# Antibody contacts on a Streptomyces response regulator

The binder, an antibody Fv, covered a largely helical surface of a Streptomyces response regulator transcription factor. Acidic side chains flanked a hydrophobic patch, and neighbouring loops presented a tyrosine and a tryptophan. All structures and outcomes described here were computed, not measured.

Target sequence: MRRTGELTPAERDVLCLLGAGLSNAEIADQLYLSAGTVKAHISRILTRTGCATRVQAAVLAHEAGLLTNRWALP

Starting design: VH: EVQLVESGGGLVRPGRSLRLSCTVSGFGLSALFMSWVRQAPGKGLEWISFILMKAFGGTKEYAASVKGRFTISRDDSKNIAYLQMNSLKTEDTAVYYCTRLLISMGSGPLQQYIRVWGQGTTVTVSS VL: DIQMTQSPSSLSASVGDRVTITCRTSQDIYNYLAWYQQKPGKAPKLLIFDADTLYTGVPSRFSGSGSGTVFTLTISSLQPEDFAAYYCQQGYGVPITFGQGTRLEIK

Residues are numbered sequentially along each chain, not by an antibody convention.

## CDR-H3 and the surrounding loops

The first mutant, heavy-chain S104R/R115H, greatly improved predicted binding over the starting design. Heavy-chain S104 had hydrogen-bonded to target D13, whereas the arginine only grazed target D13 and L31. Heavy-chain R115 had formed a salt bridge and hydrogen bond with target D29, both lost with histidine. These contacts did not explain the gain. The mutant became the current lead.

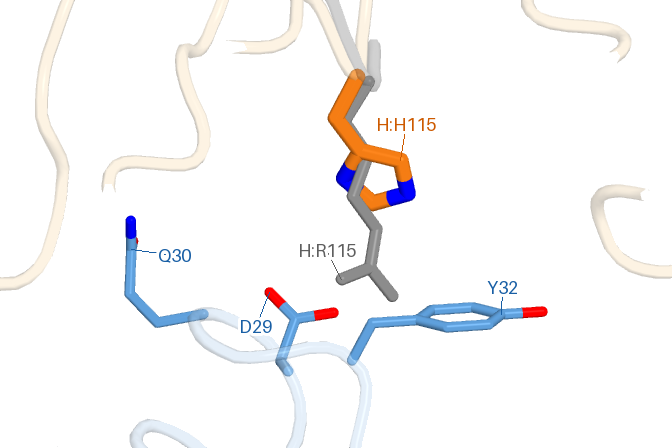
Heavy-chain R115H beside target D29, Q30 and Y32, with the old side chain gray, the new one orange and target residues blue. Only one of the repeated predictions is pictured each time, with dashes for its possible hydrogen bonds; the discussion ignores those that don't recur across predictions.

Heavy-chain F27R/F33N sharply reduced predicted binding relative to the current lead. Heavy-chain F27 had rested against target A25, E26 and D29, and heavy-chain F33 against target Q30. The mutant could not be placed reliably on the target, so the cost of removing each ring was unclear.

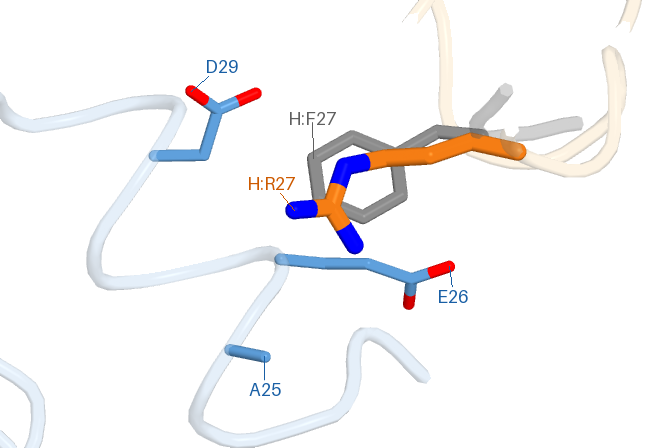
Heavy-chain F27R with target A25, E26 and D29.

With heavy-chain F50W and light-chain V94I, predicted binding was essentially unchanged. Both larger side chains contacted target P74 in place of L73, suggesting some latitude for hydrophobic residues at this edge. Neither change was kept.

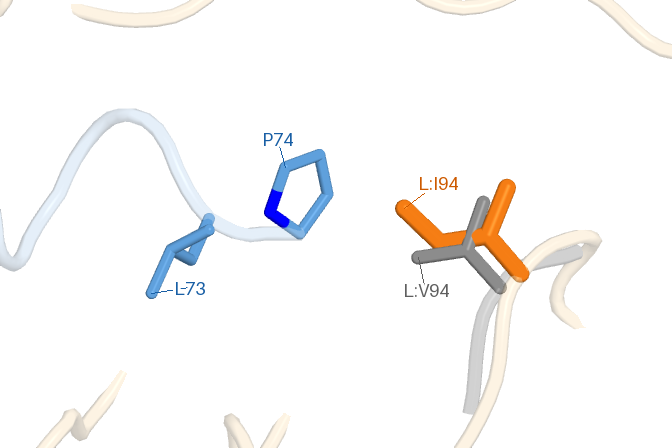
Light-chain V94I near target L73 and P74.

Heavy-chain L102Q/S107D reduced predicted binding. The glutamine retained the leucine's contact with target Q30. The aspartate packed against target P9, which the serine had only brushed, and formed a salt bridge with target R12. The added contacts did not account for the decline, although removing water from polar groups may have carried a cost.

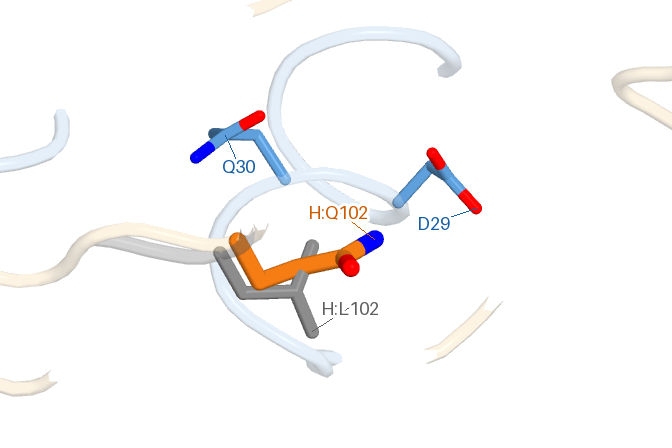
Heavy-chain L102Q beside target D29 and Q30.

## The hydrophobic patch and target Q30 and Y32

Pairing heavy-chain F56L with light-chain F49Y greatly reduced predicted binding. The smaller leucine still reached target A20, L67 and W71 but lost C16 and L17. The tyrosine lay against target Y32, as the phenylalanine had. Either poorer filling of the patch or the added hydroxyl could have been responsible.

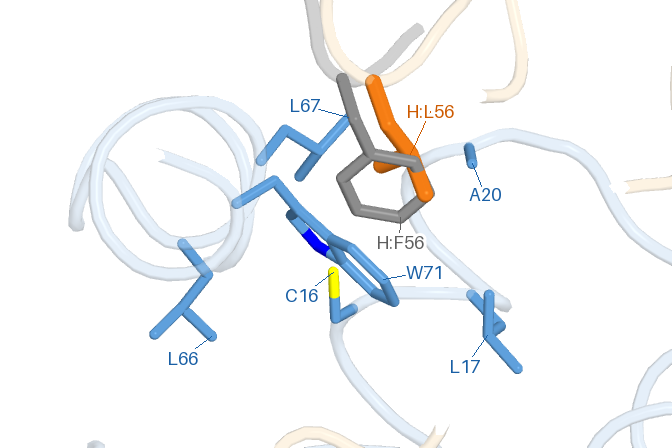
Heavy-chain F56L among target C16, L17, A20, L66, L67 and W71.

For heavy-chain F33T with light-chain T56Y, predicted binding was much reduced. In the current lead, heavy-chain F33 contacted target Q30, and light-chain T56 hydrogen-bonded to target Y32 through both backbone and side chain. No dependable complex emerged, as with the earlier replacement of heavy-chain F33. This hinted that its ring mattered, although neither mutant isolated it.

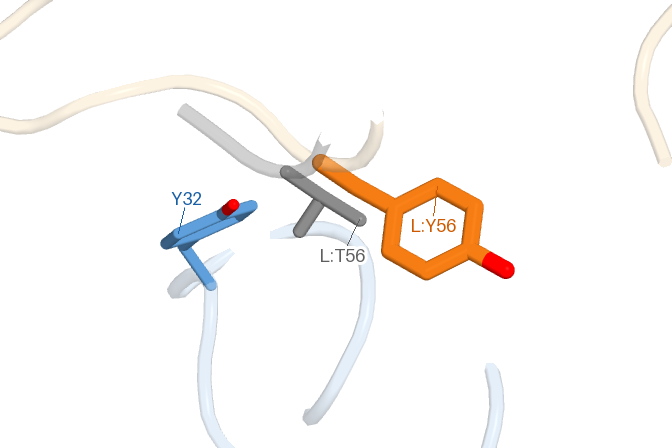
Light-chain T56Y with target Y32.

Heavy-chain A31M/L102R strongly reduced predicted binding. The methionine added target G21 to the alanine's contacts with target L22 and E26. The arginine stayed against target Q30, reached Y32, and gained a salt bridge and hydrogen bond with D29. One or both longer side chains may have been difficult to accommodate despite the extra contacts.

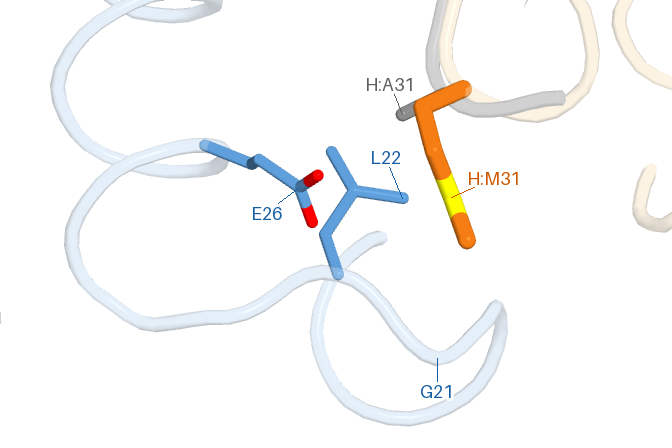
Heavy-chain A31M near target G21, L22 and E26.

Heavy-chain F56L/L102I left predicted binding about the same and was not retained. The new leucine again lost target C16 and L17, while the isoleucine preserved packing on target Q30. This pointed to light-chain F49Y as the likelier cause of the earlier loss, unless the isoleucine compensated here.

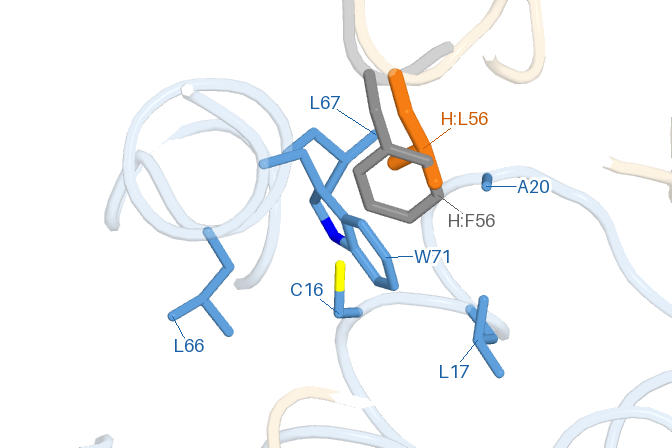
Heavy-chain F56L beside target C16, L17, A20, L66, L67 and W71.

## The rim of the interface

After heavy-chain F27Y/G28N, predicted binding was effectively unchanged. The tyrosine kept target E26, lost A25 and exchanged packing on D29 for a hydrogen bond. The asparagine, like the glycine, only skirted target E26. Hydrogen bonds elsewhere were both gained and lost, and the current lead stood.

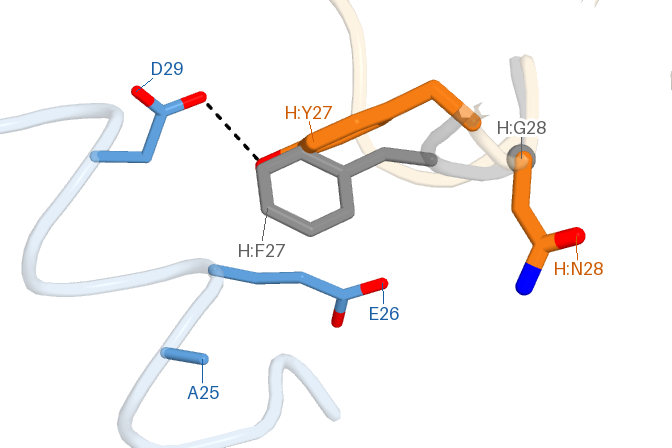
Heavy-chain F27Y/G28N with target A25, E26 and D29.

Heavy-chain I103V/Q111V made no clear difference to predicted binding. Shortening heavy-chain I103 preserved its marginal contact with target Q30 and L31, though not W71, and heavy-chain position 111 had no lasting partner in either form. Both side chains appeared peripheral, and the pair was not adopted.

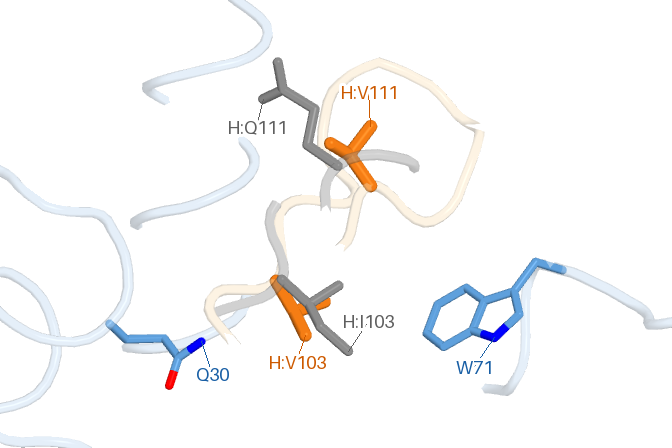
Heavy-chain I103V/Q111V with target Q30 and W71.

Combining heavy-chain G106E with light-chain L54Y reduced predicted binding. The glycine's backbone hydrogen bond to target D13 gave way to glutamate packing on target P9, and heavy-chain L102 lost target Q30. Light-chain position 54 remained at the fringe of target Y32. A less flexible, acidic residue near target D13 may have disturbed the loop.

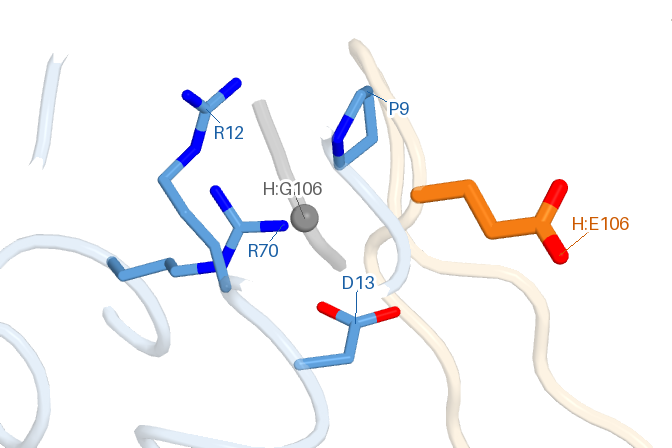
Heavy-chain G106E near target P9, R12, D13 and R70.

The mutant carrying heavy-chain G28S and light-chain F49N showed greatly reduced predicted binding. The serine, like the glycine, scarcely met target E26, but the asparagine lost the phenylalanine's packing on target Y32. Together with the tyrosine result, this suggested that light-chain position 49 favored a nonpolar ring.

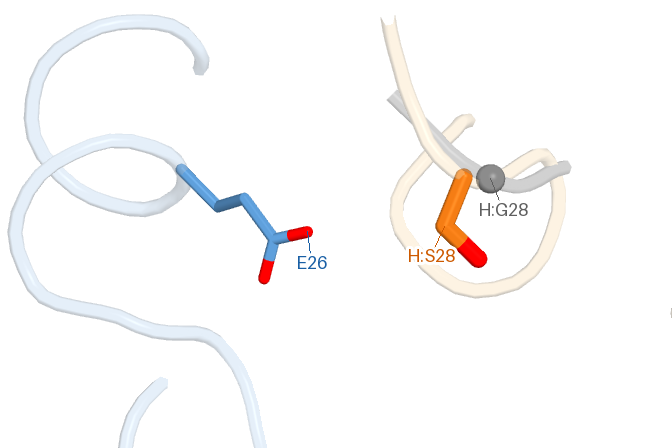
Heavy-chain G28S beside target E26.

Heavy-chain A55G with light-chain V94L reduced predicted binding. The alanine had packed against target A20, whereas glycine only brushed target A20 and L67. The leucine kept the valine's contact with target L73. Loss of a methyl group from the hydrophobic patch was a plausible cause, though it was not tested alone.

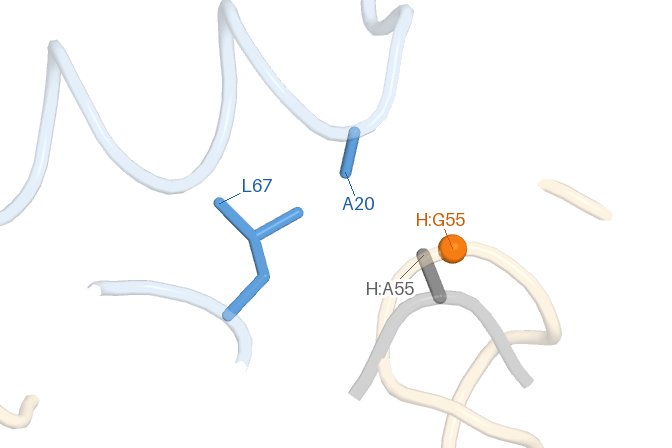
Heavy-chain A55G near target A20 and L67.

## Heavy-chain loops around target L22, D29 and W71

With heavy-chain G28N/M53F, predicted binding was sharply reduced. The methionine had lain against target L22, and the mutant gave no trustworthy bound arrangement. Because heavy-chain G28N had been tolerated in another pair, the rigid ring replacing the flexible methionine was the likelier cause.

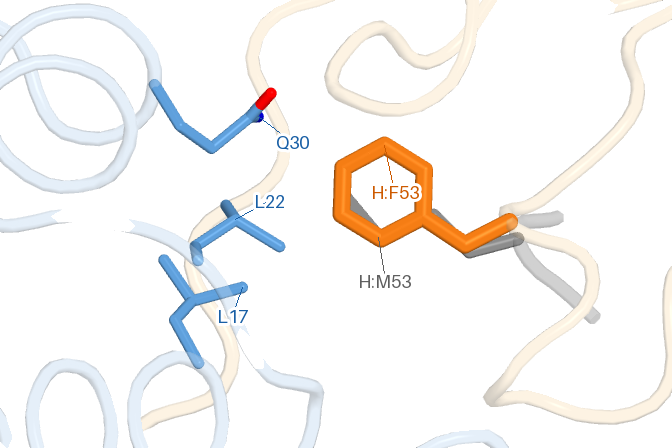
Heavy-chain M53F with target L17, L22 and Q30.

Heavy-chain F27K/T59Y improved predicted binding. The lysine gave up the phenylalanine's contacts with target A25 and E26 but formed a salt bridge with D29. The tyrosine packed against target W71, where threonine had made no stable contact. Charge pairing, aromatic packing or both may have helped, although arginine at heavy-chain position 27 had fared poorly alongside heavy-chain F33N. Both changes entered the current lead.

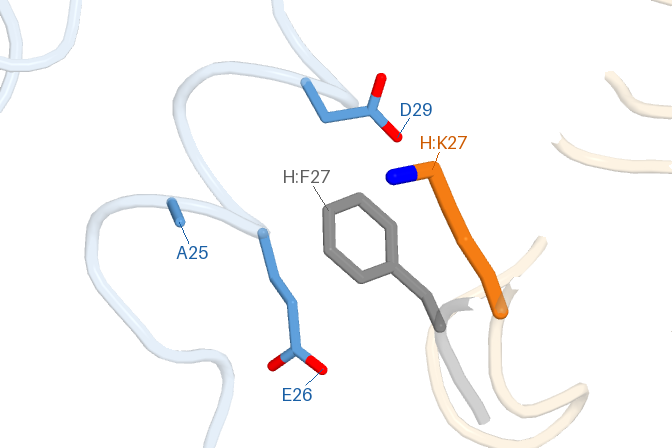
Heavy-chain F27K beside target A25, E26 and D29.

Against this lead, heavy-chain L32F/L102F greatly reduced predicted binding. Heavy-chain L32 had made no persistent target contact, while heavy-chain L102 had touched target Q30. The mutant's placement was too uncertain to interpret, but either ring could have crowded its loop or the interface.

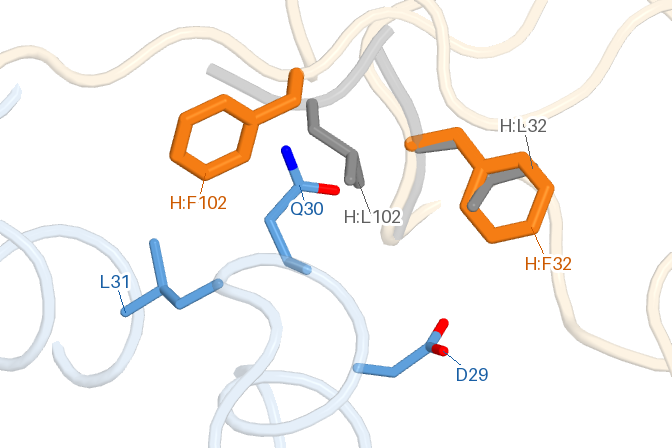
Heavy-chain L32F/L102F with target D29, Q30 and L31.

With heavy-chain I103V/H115K, predicted binding improved. The valine, like the isoleucine, only grazed target Q30 and L31. The histidine had lacked a steady partner, whereas lysine formed a salt bridge with target D29 and a hydrogen bond to its backbone, although acidic heavy-chain E1 also came close to that aspartate. Since heavy-chain I103V had earlier appeared neutral, the lysine probably supplied the gain. Both changes were kept.

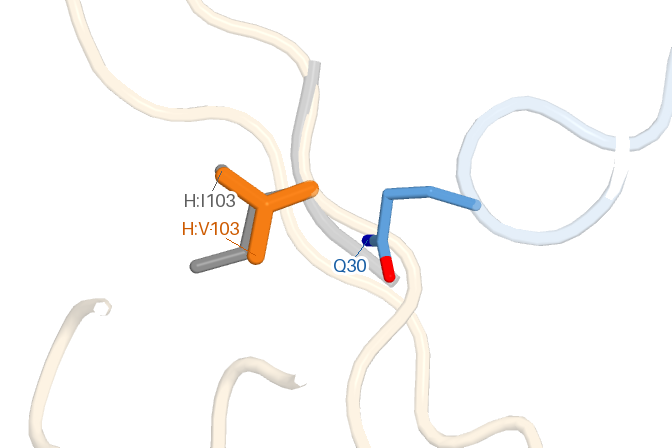
Heavy-chain I103V beside target Q30.

## The interface as a whole

This last mutant was the best overall, with predicted binding greatly improved over the start. It carried heavy-chain F27K/T59Y/I103V/S104R/R115K and an unaltered light chain.

Final design: VH: EVQLVESGGGLVRPGRSLRLSCTVSGKGLSALFMSWVRQAPGKGLEWISFILMKAFGGYKEYAASVKGRFTISRDDSKNIAYLQMNSLKTEDTAVYYCTRLLVRMGSGPLQQYIKVWGQGTTVTVSS VL: DIQMTQSPSSLSASVGDRVTITCRTSQDIYNYLAWYQQKPGKAPKLLIFDADTLYTGVPSRFSGSGSGTVFTLTISSLQPEDFAAYYCQQGYGVPITFGQGTRLEIK

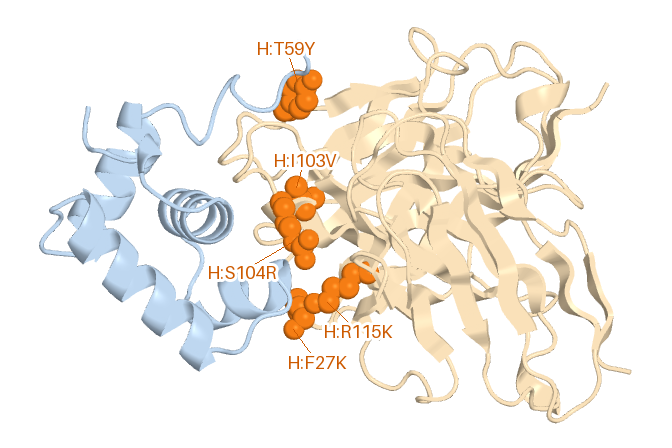
The final complex, with the target pale blue, the binder pale orange and side chains that differ from the start as orange spheres.

The predictions favored positive charge facing the target's aspartates: heavy-chain K27, R100 and K115 around target D29, and heavy-chain R104 against target D13. Placement appeared to matter, since a mutant bridging to target D29 from heavy-chain position 102 fared poorly.

They also favored nonpolar and aromatic cover: heavy-chain M53 on target L22, heavy-chain A55 and F56 on the patch around target A20, and heavy-chain Y59 on target W71. Heavy-chain F33 suited target Q30, while light-chain F49 packed against target Y32 beside the hydrogen bonds from light-chain T56. Heavy-chain position 102 did best with leucine or isoleucine, and glycine at heavy-chain position 106 preserved backbone bonding to target D13.

The predictions disfavored polar replacements of heavy-chain F33 or light-chain F49, extra bulk at heavy-chain positions 53 and 102, and acidic residues at heavy-chain positions 106 and 107. Because every mutant carried paired changes, these preferences for individual positions remained inferences.